# Mutational analysis of a minibinder against a Leishmania major YjeF N-terminal domain

The target was the YjeF N-terminal domain of the bifunctional NAD(P)H-hydrate repair enzyme from Leishmania major.

Target sequence: LRDAEPAAAASENIDLSGLMERAGRAAYDVFANLYTSQKHWLILVGSGNNGGDGYVIARHAREAGKIVTVLRMPHSKPLPTEAASAQHAWKAVGGTESTMSPGAPLQLPADVDLIVDGLLGTGICGPPREQYADVIRHINGLPVPRVAIDIPSGLNAETGEAAGACVKADHTATFICLKPGLLTGQAKDYVGQLHYRSLGLEDWMTA

Starting binder sequence: GKKEELIRRARRFERRYSGFPRRARALRELREDLERHSDEELRRIYPELLRAAQKVAIAFMENPDDPEGQYEIRDLYSDIRDAYR

Folding the sequences together gives this model.
């Protein structure tokens, strides 16, 4: 699945940043159509391309007039190129972000009414690291709807196993290849309703 | 047997969703794959069988308007994977 995205992008003459823009736009549209009354979105972004999708969603939500709070996990290495470009585009429209402090309690604006999970994506094997696990457990306890980009953070994309903490999403928007882990194992406890978008790559998927 | 149970479930869903051409077509194709092959053959063509089951799941997830149906289709996918993997 991970190797398929560059090949799919090449088959449609788009670069990986273009693919991220399609994914983030599609996810934004899914979430906005589900949650029309929610006005303050919290977007949790990790250090990979799932976080990049989160920045794309943040930009669209802000441009649509929503209040958007972006909380970023700390990371020791640069974001991937596509995610860095998405972060830049978010800042270019006036977006700001806070970096979560290790060990500190998560403090959220009281009027957050939608949580978007951009923490980990499909690359995780095994339990999330403790800092991610703490955030996941915290948001799972909140009486606020949660939506996942691609796959709930903490769910194995192949097996559907949650080896540790895993986001309990009310809806998950997934793209291009339908990951087996969304359909099997413990997935029914975490993914909520699944929303699939081919991102215009349906011909490549049928080859 | 397990194959006959999967065929009956796919046929029941095919009838229930006859008003949704993409869902019905995907279910028909999956049912026909199951009907055309022995259990041994299904294990041999497991990647193709799983792709057929995946197409059914996609047809239900492009416009999710039926949460109960979505759960039933996930169960069908999982059961096919468990039976022939």
């Amino acid at each position: 699945l991970r190797d398929a995205e560059p090949a799919a992008a090449a088959s449609e003459n788009i670069d990986l940043s273009g693919l991220m823009e399609r994914a983030g736009r599609a996810a934004y549209d899914v979430f906005a159509n589900l949650y029309t009354s929610q006005k303050h979105w919290l977007i949790l972004v990790g250090s990979g391309n799932n976080g990049g999708d989160g920045y794309v969603i943040a930009r669209h939500a802000r441009e649509a007039g929503k209040i958007v709070t972006v909380l970023r996990m700390p990371h020791s290495k640069p974001l991937p190129t596509e995610a860095a470009s998405a972060q830049h585009a978010w800042k270019a429209v006036g977006g700001t972000e806070s970096t979560m402090s290790p060990g500190a309690p998560l403090q959220l604006p009281a009027d957050v009414d939608l949580i978007v999970d951009g923490l980990l994506g499909t690359g995780i094997c095994g339990p999330p690291r403790e800092q991610y696990a703490d955030v996941i457990r915290h948001i799972n306890g909140l009486p606020v709807p949660r939506v996942a980009i691609d796959i709930p953070s903490g769910l194995n994309a192949e097996t559907g196993e949650a080896a540790g903490a895993c986001v309990k999403a009310d809806h998950t928007a997934t793209f291009i290849c339908l990951k087996p882990g969304l359909l099997t194992g413990q997935a029914k406890d975490y993914v909520g309703q699944l929303h699939y978008r081919s991102l215009g790559l349906e011909d490549w998927m049928t080859a | 047997g397990k194959k006959e149970e999967l065929i009956r479930r796919a046929r029941r869903f095919e009838r229930r969703y006859s008003g949704f051409p993409r869902r019905a077509r995907a279910l028909r194709e999956l049912r026909e794959d199951l009907e055309r092959h022995s259990d041994e053959e299904l294990r041999r063509i497991y990647p193709e069988l799983l792709r057929a089951a995946q197409k059914v799941a996609i047809a239900f997830m492009e416009n999710p308007d039926d949460p109960e149906g979505q759960y039933e289709i996930r169960d069908l996918y999982s059961d096919i994977r468990d039976a022939y993997r």

All structures and outcomes described here were predicted computationally, and none was verified by experiment.

## Trial 1: Arg23→Leu and Arg81→His

The Arg23→Leu, Arg81→His variant was predicted to be affinity-enhancing. Binder position 23, in helix 2, made no persistent target contact with either side chain. In helix 4, His81 kept the packing of Arg81 against target Thr184 but not its hydrogen bond. Binder Ser78 gained contact with Thr184, while contacts with the target's His195–Arg197 segment were lost. These changes did not readily explain the gain, and this trial alone could not separate the mutations. Both were carried forward.

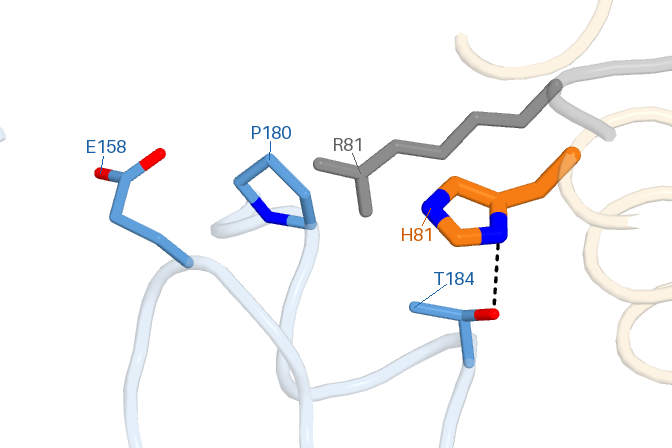
Arg81→His with target Glu158, Pro180 and Thr184, showing the old side chain in gray, the new one in orange and target residues in blue. In every panel, a dashed line is a polar contact in that particular model; the description keeps to bonds found in a majority of the models.

## Trial 2: Arg74→Leu

Following Arg74→Leu, the modelled complex was far less stable than that of the best design so far. Binder Arg74, in helix 4, had rested against target Leu183 and hydrogen-bonded to the backbone of target Gly192. With leucine, the binder could not be placed reliably. A short aliphatic side chain may have supplied neither the hydrogen bond nor enough packing to replace it. Arg74 was retained.

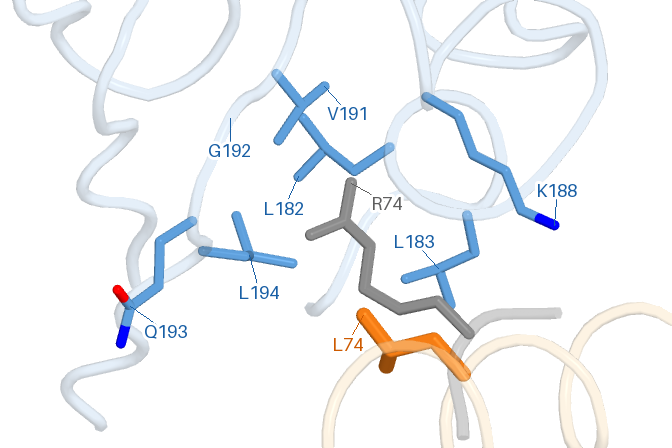
Arg74→Leu with nearby target residues, including Leu183, Gly192 and Leu194.

## Trial 3: Glu62→Lys

Glu62→Lys gave a binder predicted to be on par with the best design so far. Binder Glu62, in helix 3, only grazed target Tyr196, and lysine made similarly marginal contact with Tyr196 and target Glu202. Binder Ile58 exchanged target Tyr196 for Met205. Tolerance of a charge reversal suggested that charge mattered little at this peripheral position. The mutation was not adopted.

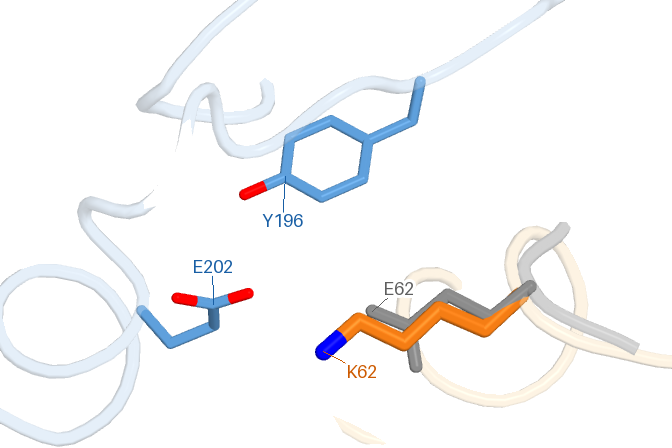
Glu62→Lys with target Tyr196 and Glu202.

## Trial 4: Tyr71→Phe

When Tyr71→Phe was tried, predicted binding held steady. Binder Tyr71, in helix 4, lightly brushed target Gly192 and Gln193, whereas phenylalanine settled against Gly192. Neither the hydroxyl group nor the closer packing appeared to contribute much, and tyrosine was kept.

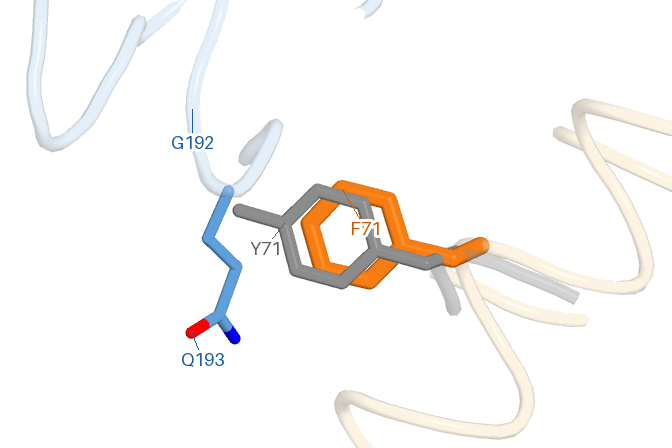
Tyr71→Phe with target Gly192 and Gln193.

## Trial 5: His81→Arg

In silico, the affinity of the His81→Arg variant matched that of the best design so far. Arginine restored the hydrogen bond to target Thr184, and binder Glu62 gained contact with target Tyr196, but binder Gln54, Ile58 and Arg74 each lost some packing. Because this reversion left Arg23→Leu as the only difference from the starting binder, it pointed to Leu23 as the main source of the first gain, possibly through an effect on the binder's own fold. His81 remained in place.

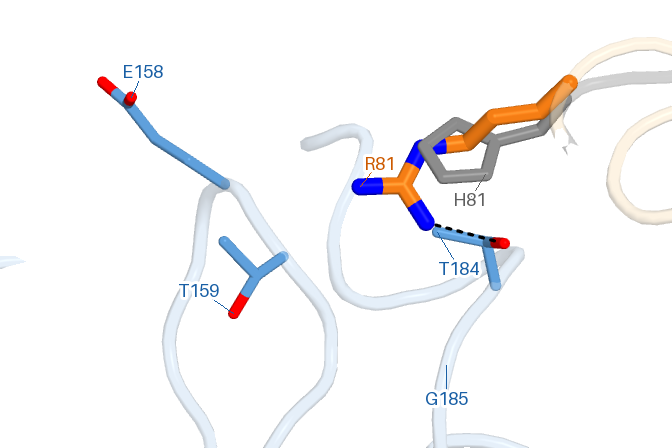
His81→Arg with target Glu158, Thr159, Thr184 and Gly185.

## Trial 6: Gln70→Leu

Gln70→Leu was predicted to be strongly affinity-lowering. Binder Gln70, in helix 4, had both packed against target Leu194 and hydrogen-bonded to its backbone. The variant had no dependable binding geometry. Exposed backbone groups on a strand need polar partners when water is displaced, so losing the glutamine amide was a plausible cause. The mutation was discarded.

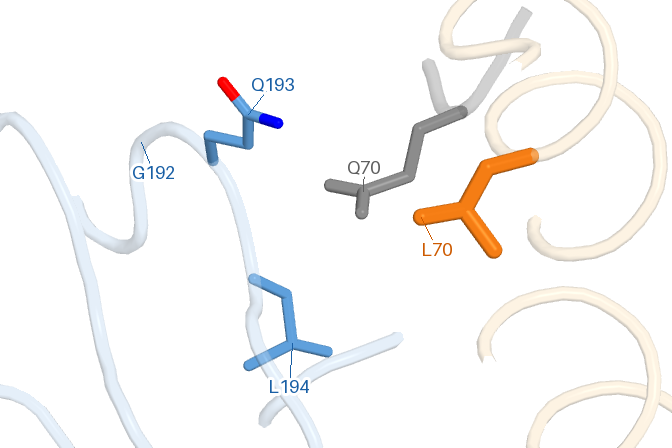
Gln70→Leu with target Gly192, Gln193 and Leu194.

## Trial 7: Ala53→Met and Gln54→Val

With Ala53→Met and Gln54→Val together in helix 3, the complex was computed to be less stable. Binder position 53 had no lasting target contact before or after. Val54 still packed against target Leu178 and reached target Thr206, but lacked the glutamine's hydrogen bond to the Leu178 backbone. New contacts formed elsewhere with target His195, Met205 and Thr206, while binder Ser78 left target Thr184. The missing hydrogen bond or valine's low helix propensity could have been responsible, although an effect of Met53 could not be excluded. Neither mutation was kept.

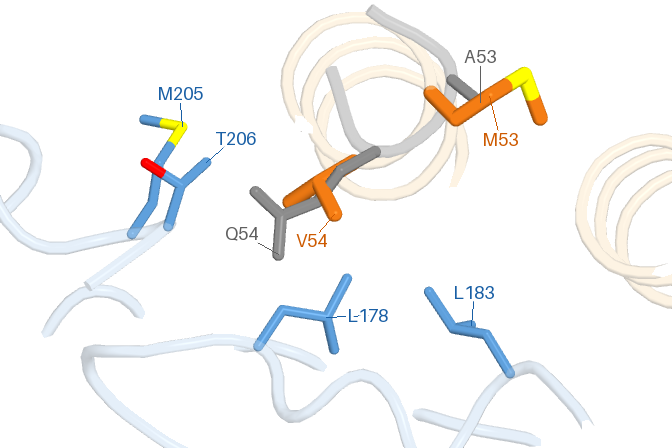
Gln54→Val and Ala53→Met with target Leu178, Leu183, Met205 and Thr206.

## Trial 8: Tyr77→Val

The Tyr77→Val variant was expected to bind far more loosely than the best design so far. Binder Tyr77, in helix 4, had spanned target Leu183 and Thr184, whereas valine reached only Leu183. Binder Gln54, Arg74 and Ser78 also lost packing, which new contacts from binder Leu50, Ala57 and Met61 evidently did not offset. A small, branched side chain probably could not cover the surface occupied by the aromatic ring. Tyr77 was retained.

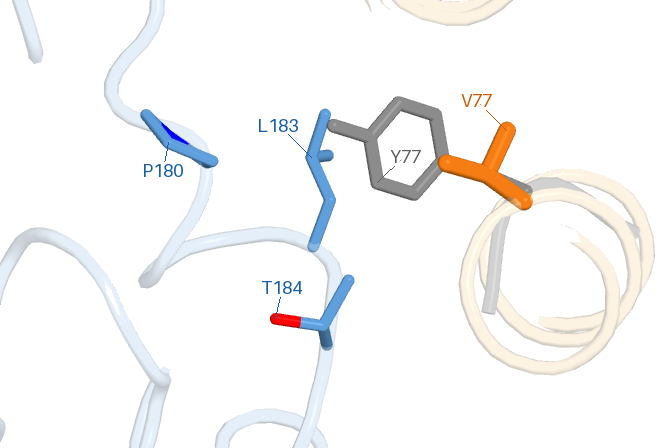
Tyr77→Val with target Pro180, Leu183 and Thr184.

## Trial 9: His81→Ser

His81→Ser left modelled binding essentially unchanged. Serine scarcely reached target Thr184, against which histidine had packed. Binder Tyr71 gained contact with target Lys188, and binder Arg74 lost contact with target Leu183. Close packing from position 81 therefore seemed dispensable. The mutation was not carried forward.

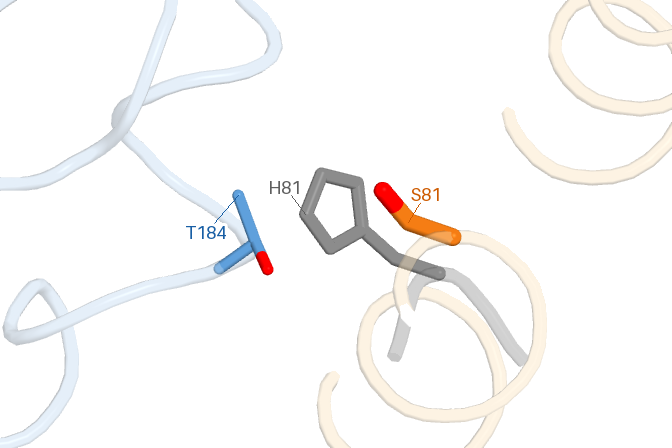
His81→Ser with target Thr184.

## Trial 10: Met61→Gln

The computed affinity of the Met61→Gln variant declined sharply relative to the best design so far. Binder Met61, in helix 3, had lain against a hydrophobic patch formed by target Leu178, Leu194 and Tyr196. Glutamine kept contact with Tyr196 and hydrogen-bonded to its backbone and to target Arg197, but left the leucines. Binder Gln54 and Ile58 also stopped packing against Leu178. New polar interactions, including a salt bridge between binder Asp75 and target Lys188, apparently could not replace burial of the patch. The mutation was rejected.

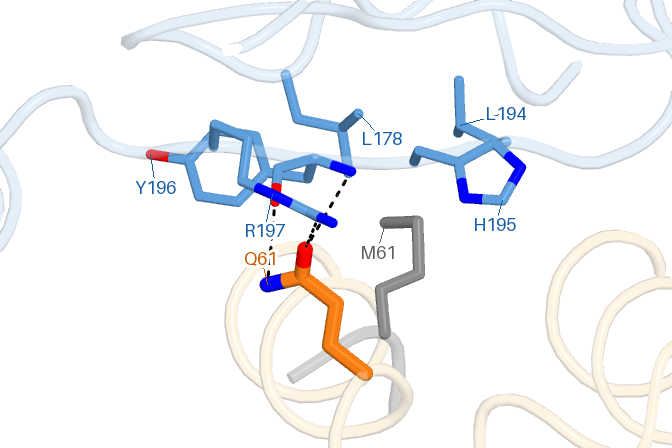
Met61→Gln with target Leu178, Leu194, His195, Tyr196 and Arg197.

## Trial 11: His81→Thr

His81→Thr was classed as affinity-lowering in the prediction. Threonine kept the packing against target Thr184 and added a hydrogen bond to it, yet binder Gln54, Ile58 and Pro67 lost packing against target Leu178, Tyr196 and Gln193, respectively. Since serine had been tolerated, small size was an unlikely cause. Threonine's β-branching may instead have suited helix 4 poorly. His81 was kept.

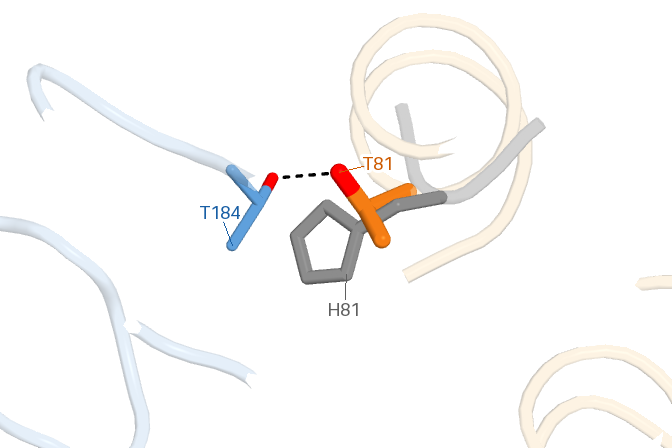
His81→Thr with target Thr184.

## Trial 12: His81→Asn

After His81→Asn, the predicted complex was about as stable as that of the best design so far. Asparagine replaced packing against target Thr184 with a hydrogen bond. Binder Ala57 gained contact with target Leu183, while binder Gln54 and Arg74 lost some packing. As with arginine and threonine, a hydrogen bond from this position brought no net benefit, and the mutation was not adopted.

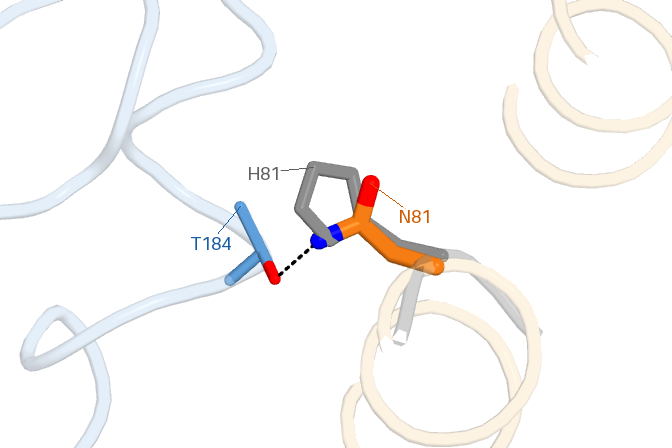
His81→Asn with target Thr184.

## Trial 13: Met61→Asp

Met61→Asp produced a binder predicted to be far looser than the best design so far. Methionine had contacted target Leu178, Leu194 and Tyr196, but no reliable arrangement of the complex emerged with aspartate. Burying a short, charged side chain against nonpolar residues carries a large desolvation cost, an explanation consistent with the glutamine result. The mutation was discarded.

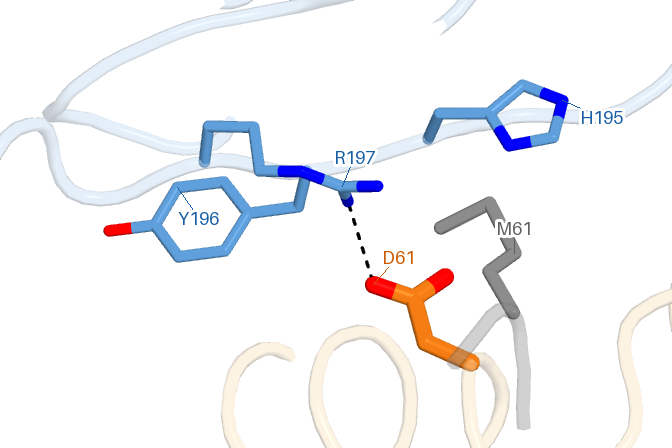
Met61→Asp, with the previous binder superimposed on the new pose, beside target His195, Tyr196 and Arg197.

## Trial 14: Met61→Leu

When Met61→Leu was tried, predicted binding rose. Leucine contacted the same target residues as methionine (Leu178, Leu194 and Tyr196), so the contacts alone did not explain the gain. It preserved the hydrophobic character that glutamine and aspartate lacked and, being less flexible than methionine, may have lost less conformational freedom on binding. This variant became the best design so far.

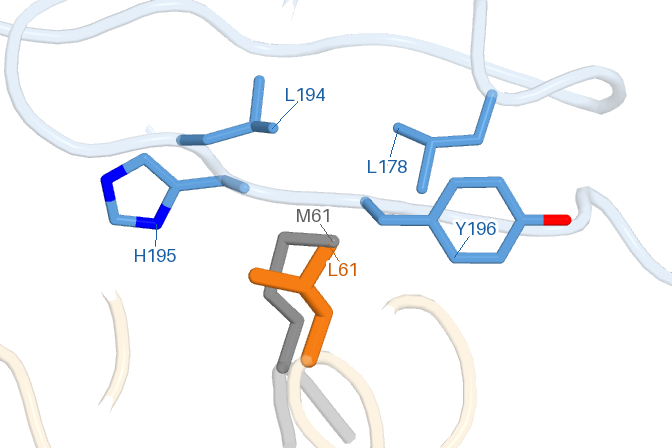
Met61→Leu with target Leu178, Leu194, His195 and Tyr196.

## Trial 15: Tyr71→Phe

In silico, the affinity of Tyr71→Phe in the Leu61 background was level with that of the best design so far. Phenylalanine again turned glancing contact with target Gly192 and Gln193 into packing against Gly192. A hydrogen bond between binder His81 and target Thr184, present in the Leu61 design, was lost without evident cost. Tyr71 was retained.

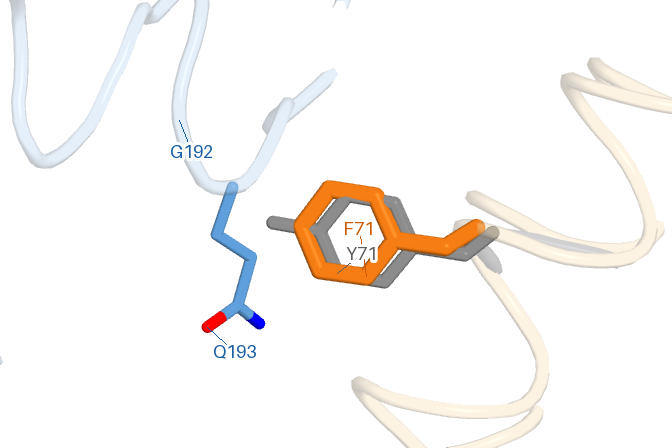
Tyr71→Phe beside target Gly192 and Gln193.

## Trial 16: Gln54→Met

Gln54→Met was predicted to enhance affinity. In the best design so far, binder Gln54 had contributed only a hydrogen bond to the backbone of target Leu178. Methionine gave up that bond and lay across target Leu178, Pro180 and Leu183. Its long, unbranched side chain probably buried nonpolar surface that the shorter valine of trial 7 had not reached, while also suiting a helix better. The mutation was carried forward.

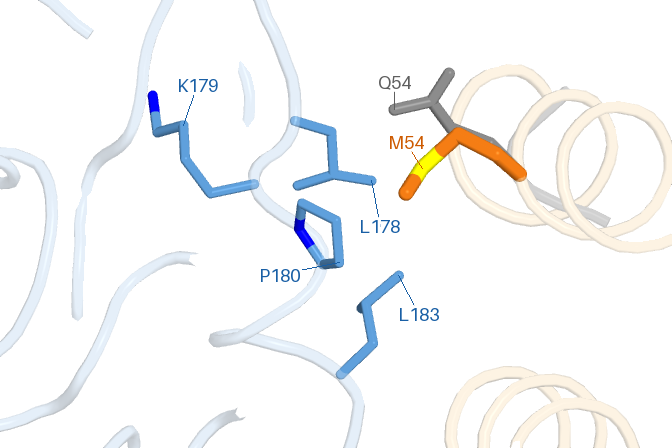
Gln54→Met with target Leu178, Lys179, Pro180 and Leu183.

## Trial 17: Arg74→Phe

Following Arg74→Phe, the modelled complex was slightly less stable. Phenylalanine lost the arginine's hydrogen bond to the backbone of target Gly192 but packed against target Leu183 and Leu194. Among other shifts, binder Gln70 acquired a hydrogen bond to the Gly192 backbone, while binder Glu62 and His81 lost packing. The ring's contacts and the substitute bond may explain why the penalty was much smaller than with leucine, although the backgrounds also differed. Arg74 was retained.

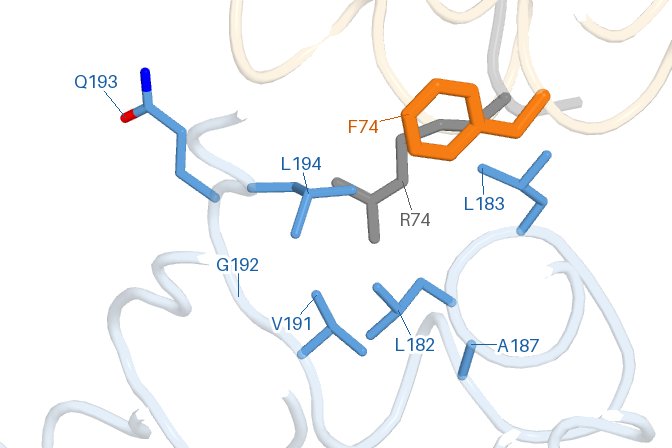
Arg74→Phe with surrounding target residues, including Leu183, Gly192, Gln193 and Leu194.

## Final design

The best design overall came from trial 16 and carried Arg23→Leu, Gln54→Met, Met61→Leu and Arg81→His. It was predicted to bind far better than the starting design, and its interface was modelled with confidence.

Final binder sequence: GKKEELIRRARRFERRYSGFPRLARALRELREDLERHSDEELRRIYPELLRAAMKVAIAFLENPDDPEGQYEIRDLYSDIHDAYR

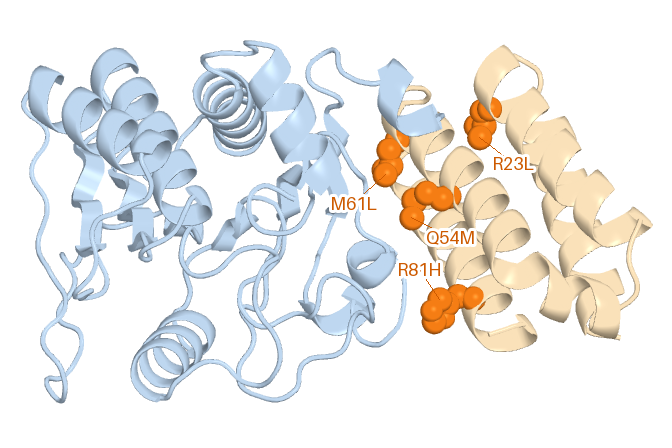
The final complex, with the target in pale blue, the binder in pale orange and side chains that differ from the start as orange spheres.

## What the predictions favored

The predictions favored a binder that covered the target's nonpolar surface with helix 3 and engaged its exposed backbone with helix 4. On helix 3, this meant hydrophobic side chains: Met54 across target Leu178, Pro180 and Leu183, Ile58 against Leu178 and Tyr196, and Leu61 against Leu178, Leu194 and Tyr196. On helix 4, it meant long polar side chains, Gln70 and Arg74, bonded to the backbone of target Leu194 and Gly192, respectively, and a large aromatic, Tyr77, over target Leu183 and Thr184. Away from the interface, leucine appeared preferable to arginine at binder position 23.

Binder positions 62 and 71 tolerated the substitutions tried, and position 81 accepted histidine, arginine, serine or asparagine, although threonine was disfavored. The changes the predictions most strongly opposed were a polar or charged residue at 61, leucine at 70 or 74, and valine at 77. Added hydrogen bonds were not a dependable route to tighter predicted binding, particularly when they came at the expense of hydrophobic packing.